Antibody variants against a Thorarchaeota MoaD/ThiS family protein

An arginine on a strand of the target, a MoaD/ThiS family protein from a Thorarchaeota archaeon, offers an antibody a backbone to hydrogen-bond with, a long side chain to pack against and a charge to pair with. All structures and binding changes described here are a computational model's predictions, not experimental observations.

Target sequence: MSASSLGEAMSEIIRKQMIRRVIVEEAKTVAELLAELEISMDHIVLVDGKKVSSDFVLRMEDNVVVLPKIAGG

Starting antibody Fv: VH: EVQLVESGGGLVQPGGSLRLSCAASGFTADYNLMNWVRQAPGKGLEWVGQIWDKNVGYTTHYAESVKGRFTISRDDSKNSLYLQMNSLKTEDTAVYYCARLDFIKTGEKLYWGQGTTVTVSS VL: DIVMTQTPLSLSVTPGQPASISCKSSQSLRNRLVIADLNWVLQKPGQSPQRLIYEVSNRESGVPDRFSGSGSGTDFTLKISRVEAEDVGVYYCMQDTKIFTFGQGTKLEIK

Structure prediction before any mutation:
Amino acid sequence: MSASSLGEAMSEIIRKQMIRRVIVEEAKTVAELLAELEISMDHIVLVDGKKVSSDFVLRMEDNVVVLPKIAGG
Amino acid sequence: EVQLVESGGGLVQPGGSLRLSCAASGFTADYNLMNWVRQAPGKGLEWVGQIWDKNVGYTTHYAESVKGRFTISRDDSKNSLYLQMNSLKTEDTAVYYCARLDFIKTGEKLYWGQGTTVTVSS
Amino acid sequence: DIVMTQTPLSLSVTPGQPASISCKSSQSLRNRLVIADLNWVLQKPGQSPQRLIYEVSNRESGVPDRFSGSGSGTDFTLKISRVEAEDVGVYYCMQDTKIFTFGQGTKLEIK
């Protein structure tokens, strides 16, 4: 079961406060996306360059970027 | 309309110090990442370090080759990025560019300044 | 740490002919949920660097369509379908998943 090792490094990179453009394959909330990425709700999520809340619904056409969380959390 | 302008380069002896500035004008993105990138004469591009905007707590990262000697800071009231270089070595001789990554409506936009030259020699 | 390796390091091309530059990352730059942050940057003689391609295959505004990028998680390619005199310079692949990491650069010349 090595499929996880091929893609897993990028999820870990996000958890280490790196920036990432994220693929939204189907409509979901920011909270659902962060849970799927296995990272905390302290991360800033941008849609089209603007911060959105955890209950915001993301869509496939949205330009979604997850930023590192603020240090000290 | 946006512009990045580096300054502060010059000639300095090994062991000396120098402070570079990068003035940013016309930028409106609240979420941005400022970087220093250098290029030694006849060589390729080398990342030096970065500083995040205030929303990410001004977090910094440095290349191993400069860690402990260089310090990146920014002053948002002056729209300026700084690179404090201490304990300079001849291998620090390079053109230093600032590079800004803005997170905007269409994704990410990368901007470069014109560069400022640092020469470290006796 | 991610290492970016470019080949070739130098390329001499007859005008109108295609050119191809390869870049390999030491670690995968993508998974199912994350778009690879692989960029191509051109530095023309005497100029500052400028980004040509971002996210593997997206051209920056104003970049001619003779430039195309492609790749997988570790292997990436920049192609120029017909090289013109204005294309001379040094091409770098660059990843920015955490920090910027550049390849060694490929110098493109017209012969």

Numbering is sequential along each chain. Antibody residues are marked VH or VL, and unmarked residues belong to the target.

That arginine is Arg21. In the starting design, our initial lead, it forms a salt bridge with VL Glu55, while VL Ile35 and VL Leu33 pair with the backbone of Arg21 and Ile23. VH Tyr31, VH Trp52 and VH Phe103 cover a nonpolar patch around Leu67.

1. What happens with VH Ile104 to Leu and VL Val34 to Leu? Result: Predicted affinity is lower. VL Val34 in CDR-L1 rests against Met10 and Arg20, while VH Ile104 in CDR-H3 only grazes the target. Leucine keeps both positions nonpolar but branches differently, so shape may matter, although the variant has no reliable modelled pose to confirm this.

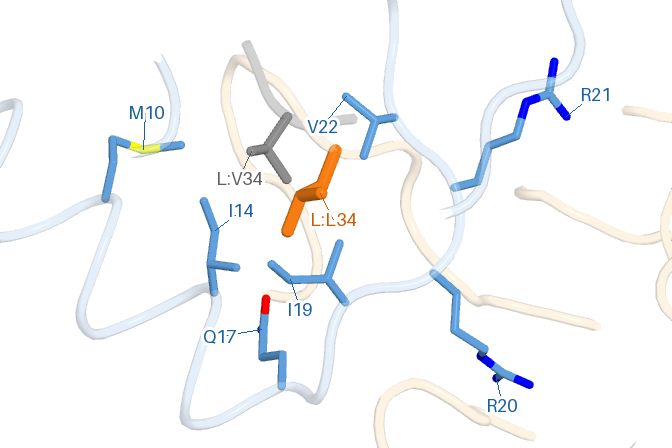
VL Val34 to Leu near Met10 and Arg20, with the old side chain gray, the new one orange and target residues blue. The close-ups each come from a single predicted structure, whose polar contacts are dashed; the discussion ignores those that don't recur across predictions.

2. How do VH Phe103 to Trp and VH Gly107 to Gln fare? Result: The pair comes out behind in the prediction. In CDR-H3, VH Phe103 sits among Ile19, Leu46, Val65 and Leu67, and VH Gly107 brushes Asn63. Both replacements are larger and may crowd the site, but their placement is uncertain.

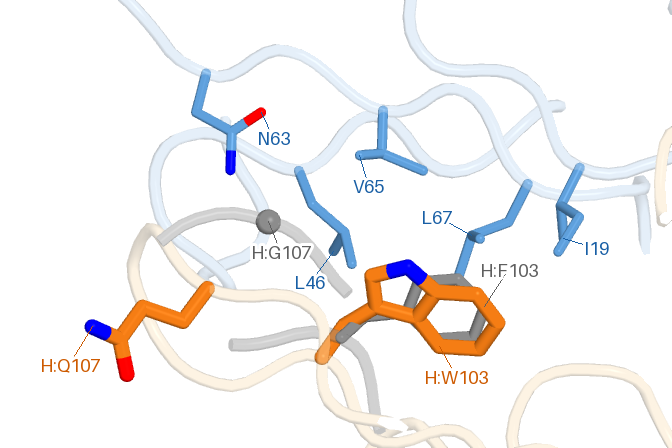
VH Phe103 to Trp and VH Gly107 to Gln, overlaid on the lead's pose near Ile19, Leu46 and Asn63.

3. What about VH Phe103 to Gln with VH Lys105 to Arg? Result: This variant is predicted to bind more weakly. Glutamine puts a polar amide where a ring covered nonpolar residues. Arginine keeps the charge of VH Lys105 but could disturb its backbone hydrogen bonds with Asp48 and Asn63. No dependable pose separates these possibilities.

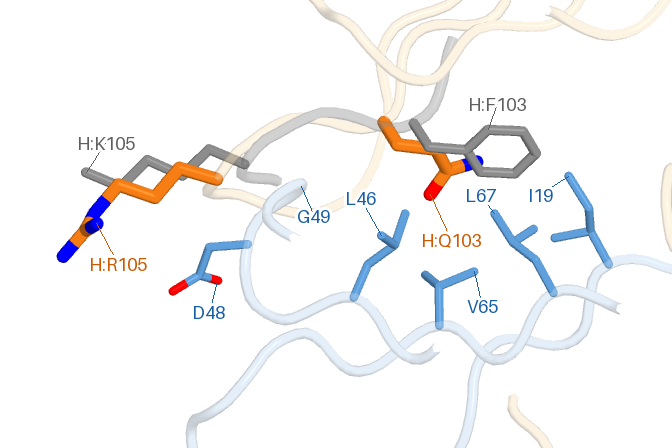
VH Phe103 to Gln and VH Lys105 to Arg, with Leu46, Asp48 and Val65.

4. What follows from VH Phe103 to Met and VH Ile104 to Phe? Result: Predicted affinity is far lower. The aromatic ring leaves the nonpolar patch for a position that scarcely reaches Asp48, Gly49 and Asn63. The new contacts are uncertain, but simply keeping this loop hydrophobic appears insufficient.

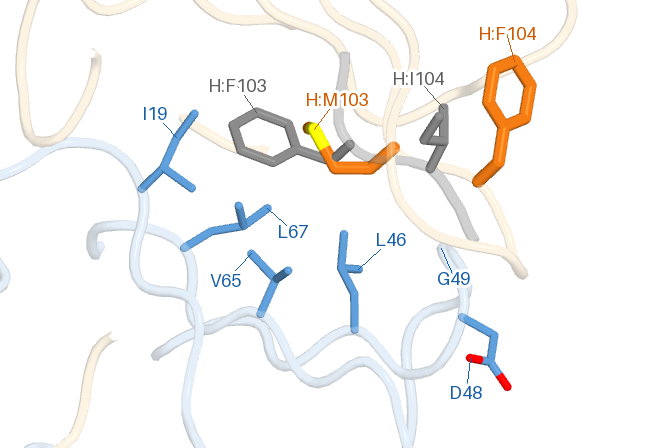
VH Phe103 to Met and VH Ile104 to Phe, with Leu46, Asp48 and Leu67.

5. How do VH Trp52 to Leu and VH Thr59 to Lys compare with the current lead? Result: They fall far behind in the prediction. In CDR-H2, VH Trp52 spans Ile19, Leu67 and Pro68, whereas VH Thr59 just skims Ala71. Leucine probably cannot cover as much surface as tryptophan, though the model cannot place this variant with confidence.

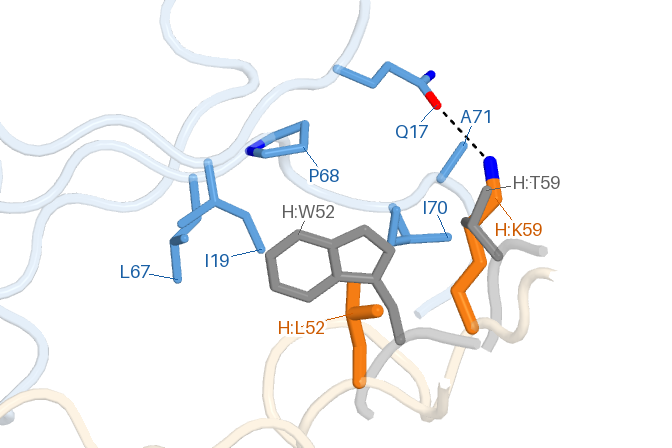
VH Trp52 to Leu and VH Thr59 to Lys, with Ile19, Pro68 and Ala71.

6. What is the effect of VH Phe103 to Asp and VL Leu29 to Met? Result: The variant is far less likely to bind, by the model. VL Leu29 has only a glancing contact with Arg20. The likelier cost is replacing the ring with a charge against nonpolar side chains, an inference made without a trustworthy pose.

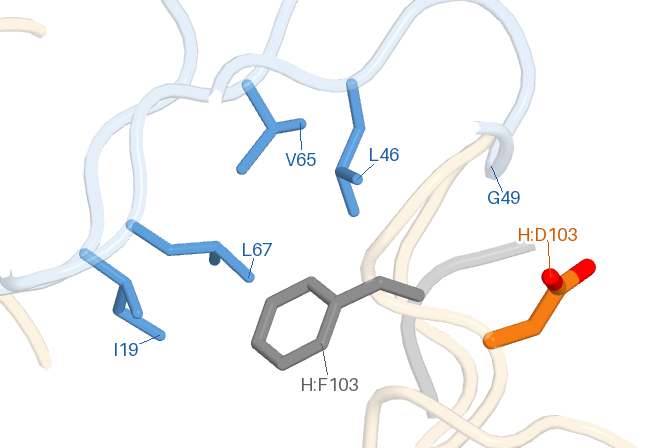
VH Phe103 to Asp, overlaid on the lead's pose among Ile19, Leu46, Val65 and Leu67.

7. What happens with VH Trp52 to Asn and VL Lys98 to Val? Result: Binding is predicted to be much weaker. Small, polar asparagine seems a poor substitute for the ring lying on Leu67 and Pro68, and valine may not reach Met18 as VL Lys98 does. Where the new side chains settle is unresolved.

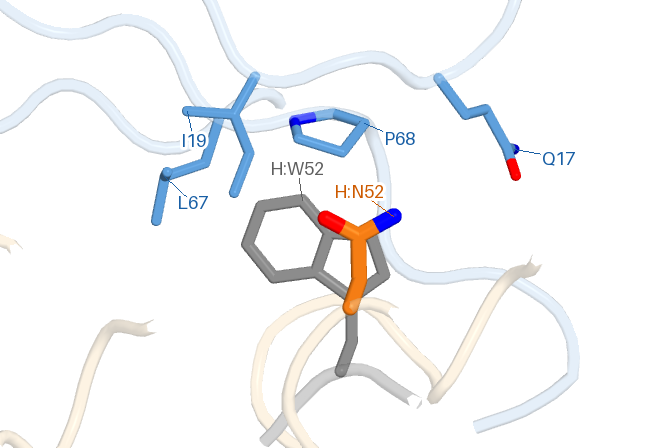
VH Trp52 to Asn beside Ile19, Leu67 and Pro68.

8. How do VL Thr97 to Ser and VL Lys98 to Tyr fare? Result: Predicted affinity is far higher, and both CDR-L3 mutations enter the current lead. VL Ser97 makes a backbone hydrogen bond with Ile19, which threonine only brushed. VL Tyr98 trades lysine's Met18 contact for packing against Ile13, Ile14 and Gln17, and hydrogen-bonds to Gln17. A ring with a polar tip plausibly suits this partly nonpolar helix. Framework residue VH His61 also engages Gln17, while packing fades between VH Val56 and Pro68 and between VL Asn31 and Met10. Neither mutation can take sole credit.

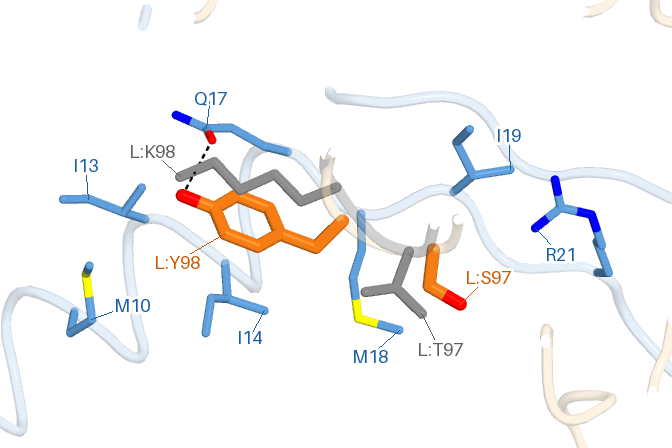
VL Thr97 to Ser and VL Lys98 to Tyr, with Ile13, Ile14, Gln17 and Ile19.

9. What about VH Glu108 to Met with VL Arg30 to Gly? Result: The variant is predicted to bind more tightly and becomes the current lead. VH Glu108 in CDR-H3 formed a salt bridge with Arg21, whereas methionine lies against Ile19. VL Arg30 barely reached Ile23, and glycine makes no lasting contact. Added nonpolar packing may outweigh the lost charge pair, but either mutation could be responsible.

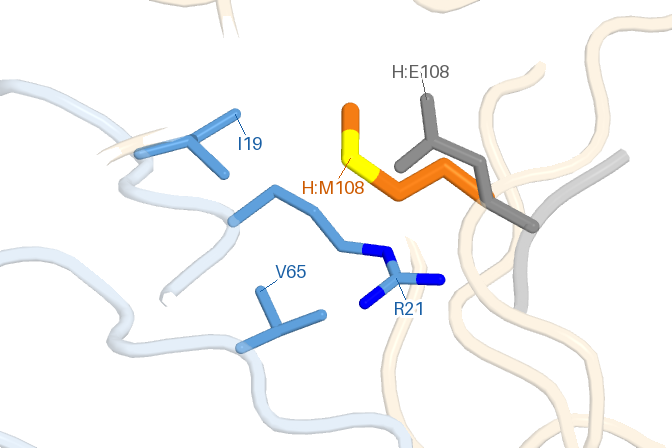
VH Glu108 to Met near Ile19, Arg21 and Val65.

10. What follows from VH Trp52 to Leu and VL Leu33 to Val? Result: The pair is expected to hurt binding greatly. VH Leu52 holds none of tryptophan's contacts. VL Val33 keeps the backbone bond with Ile23 but meets Glu25 instead of Glu36 and Leu37. The antibody shifts, gaining a salt bridge to Lys50 and losing that to Glu36. Both replacements may be too small for their places.

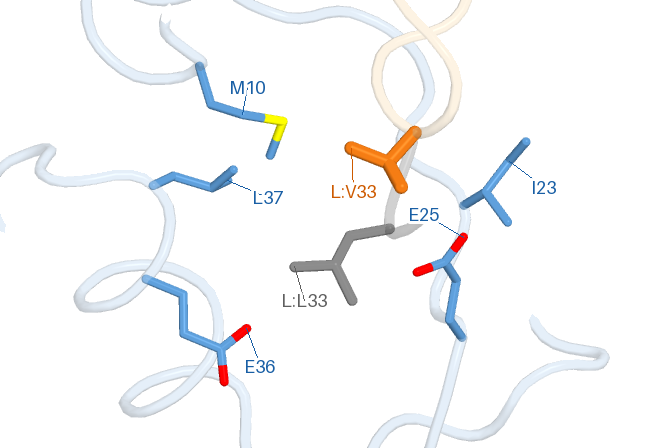
VL Leu33 to Val, with Ile23, Glu25, Glu36 and Leu37.

11. What is the effect of VH Tyr31 to Leu and VL Ile35 to Val? Result: Predicted affinity is much lower. VH Tyr31 in CDR-H1 covers Ile44, Leu46, Lys51 and Leu67, of which leucine retains only Leu46. The pose moves, and VL Leu33 leaves Glu36 and Leu37. Since VL Val35 preserves the contacts with Arg21 and Ile23, the missing ring is the likelier cause.

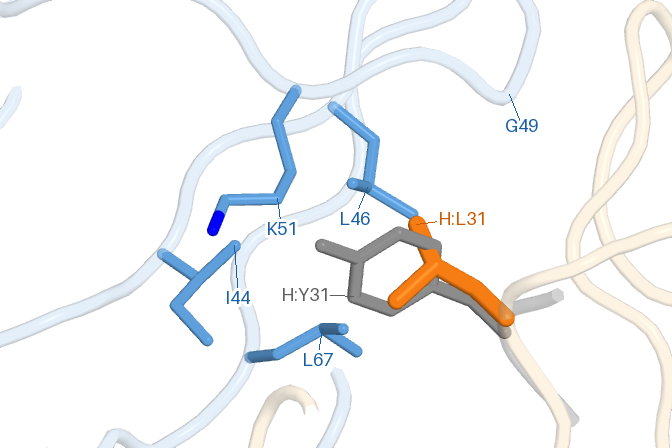
VH Tyr31 to Leu beside Ile44, Leu46, Lys51 and Leu67.

12. How do VH Lys105 to Asp and VL Tyr98 to Asn compare with the current lead? Result: They come out behind in the prediction. VH Asp105 keeps the contacts with Asp48 and Asn63, though it sets one acid near another. VL Asn98 touches Met18 instead of Ile14 and Gln17, and CDR-L1 loses its Glu36 salt bridge and Leu37 packing. Reduced coverage of the helices may contribute.

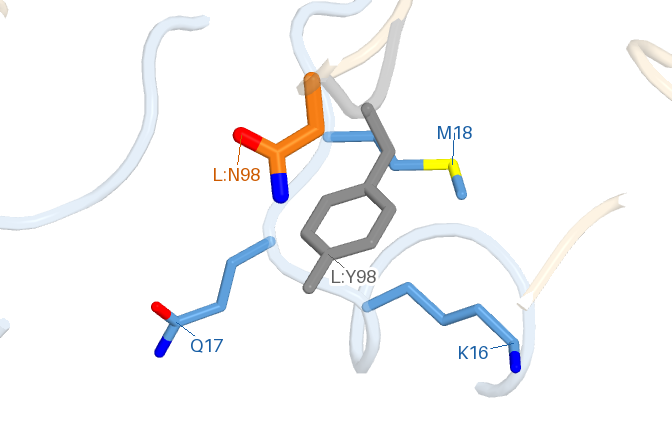
VL Tyr98 to Asn near Gln17 and Met18, with the lead overlaid on the variant's pose.

13. What if VH Lys105 to Asp comes with VL Tyr98 to His? Result: Binding is predicted to be weaker than for the current lead. VH Asp105 again holds lysine's contacts. VL His98 lies against Gln17 and Met18 and hydrogen-bonds to the Gln17 backbone, but misses Ile14, suggesting that the smaller ring is an incomplete substitute. VH Met108 also comes off Ile19.

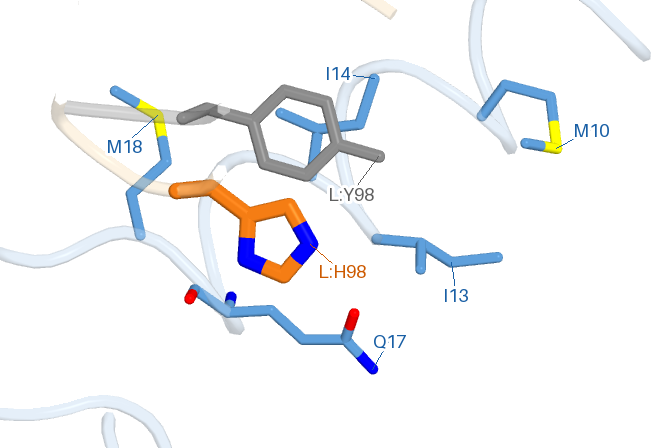
VL Tyr98 to His, with Ile14, Gln17 and Met18.

14. What happens with VH Lys105 to Ser and VL Tyr98 to Lys? Result: The variant is less likely to bind, by the model. VH Ser105 retains Asp48 and Asn63, while VL Lys98 returns to Met18 and VH His61 loses its hydrogen bond to Gln17. This trial adds no acid, so losing tyrosine is a plausible common cause in trials 12 to 14, although each also removes VH Lys105.

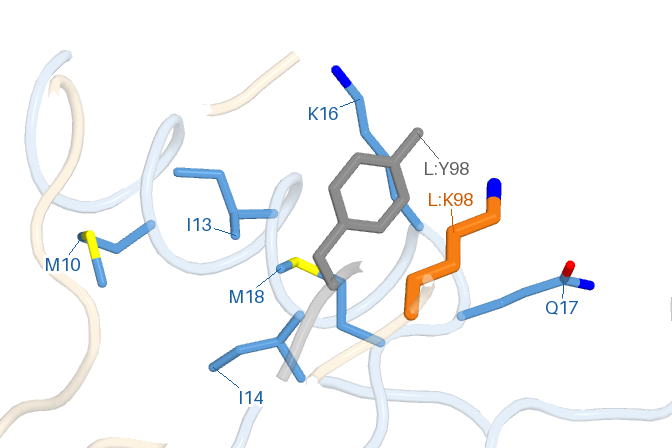
VL Tyr98 to Lys near Ile14, Gln17 and Met18.

15. How do VH Val56 to Asp and VL Ser97 to Gly fare? Result: They are expected to hurt binding substantially. VH Val56 in CDR-H2 skirts Ile44, Leu67 and Pro68, whereas aspartate contacts Ile70. VL Gly97 keeps the backbone bond with Ile19. Elsewhere, VH Trp52 loses Leu67, VH Met108 loses Ile19 and VH His61 loses its Gln17 hydrogen bond. A charge beside the nonpolar patch, a more flexible CDR-L3, or both could be to blame.

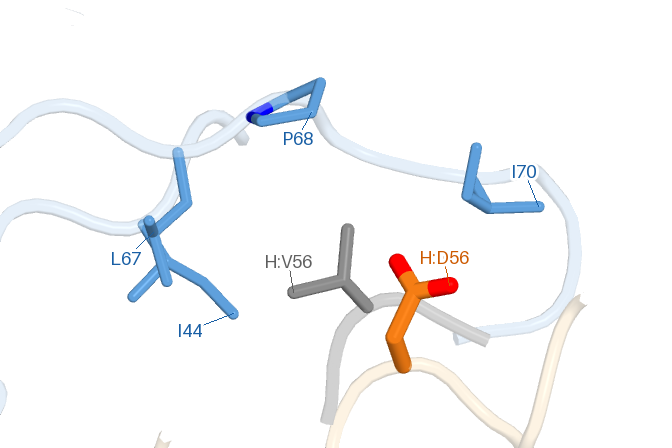
VH Val56 to Asp, with Ile44, Leu67, Pro68 and Ile70.

16. What about VL Arg32 to Ala with VL Ile35 to Lys? Result: Predicted affinity is essentially unchanged, and the current lead stays. Alanine gives up the salt bridges with Glu25 and Glu36. VL Lys35 brings a like charge close to Arg21, yet keeps the backbone bond and the packing against Arg21 and Ile23. The contacts do not explain why these charge changes cost so little.

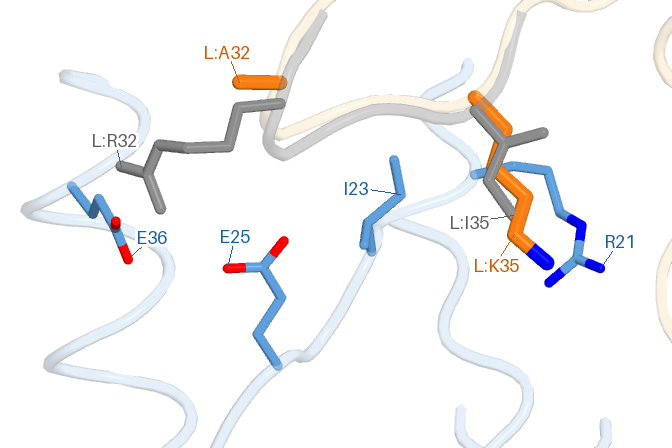
VL Arg32 to Ala and VL Ile35 to Lys, with Arg21, Ile23, Glu25 and Glu36.

The best design overall is that of trial 9, carrying VH Glu108 to Met, VL Arg30 to Gly, VL Thr97 to Ser and VL Lys98 to Tyr. It is predicted to bind far more tightly than the start, and its interface is modelled with moderate confidence.

Final sequence: VH: EVQLVESGGGLVQPGGSLRLSCAASGFTADYNLMNWVRQAPGKGLEWVGQIWDKNVGYTTHYAESVKGRFTISRDDSKNSLYLQMNSLKTEDTAVYYCARLDFIKTGMKLYWGQGTTVTVSS VL: DIVMTQTPLSLSVTPGQPASISCKSSQSLGNRLVIADLNWVLQKPGQSPQRLIYEVSNRESGVPDRFSGSGSGTDFTLKISRVEAEDVGVYYCMQDSYIFTFGQGTKLEIK

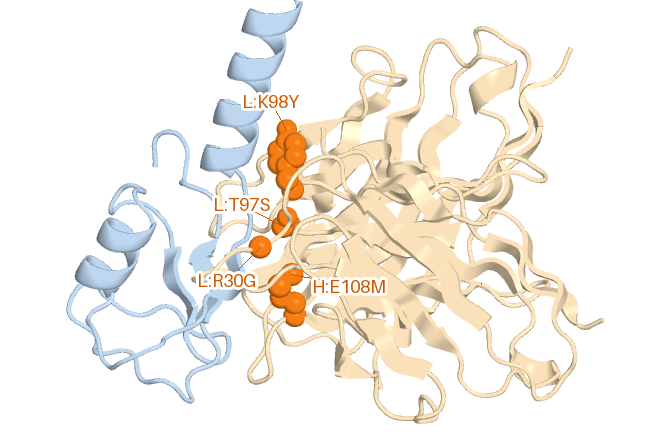
The final complex, with the target pale blue, the antibody pale orange and side chains that differ from the start as orange spheres.

For this target, the predictions favor aromatic cover over the patch formed by Ile19, Ile44, Leu46, Val65, Leu67 and Pro68. VH Tyr31, VH Trp52 and VH Phe103 supply it, with nonpolar VH Met108 alongside. They also favor VL Tyr98 against Ile14 and Gln17, supported by VH His61, and backbone pairing from VL Ser97, VL Ile35 and VL Leu33 to Ile19, Arg21 and Ile23. The VL Arg32 salt bridges appear less important, and VL position 35 accepts lysine in the pair tested.

Because mutations come in pairs, advice on any one position is an inference. With that limit, the predictions argue against shrinking the aromatic side chains, swapping VH Phe103 even for another hydrophobic residue, shortening VL Leu33, or placing aspartate on or beside the nonpolar patch.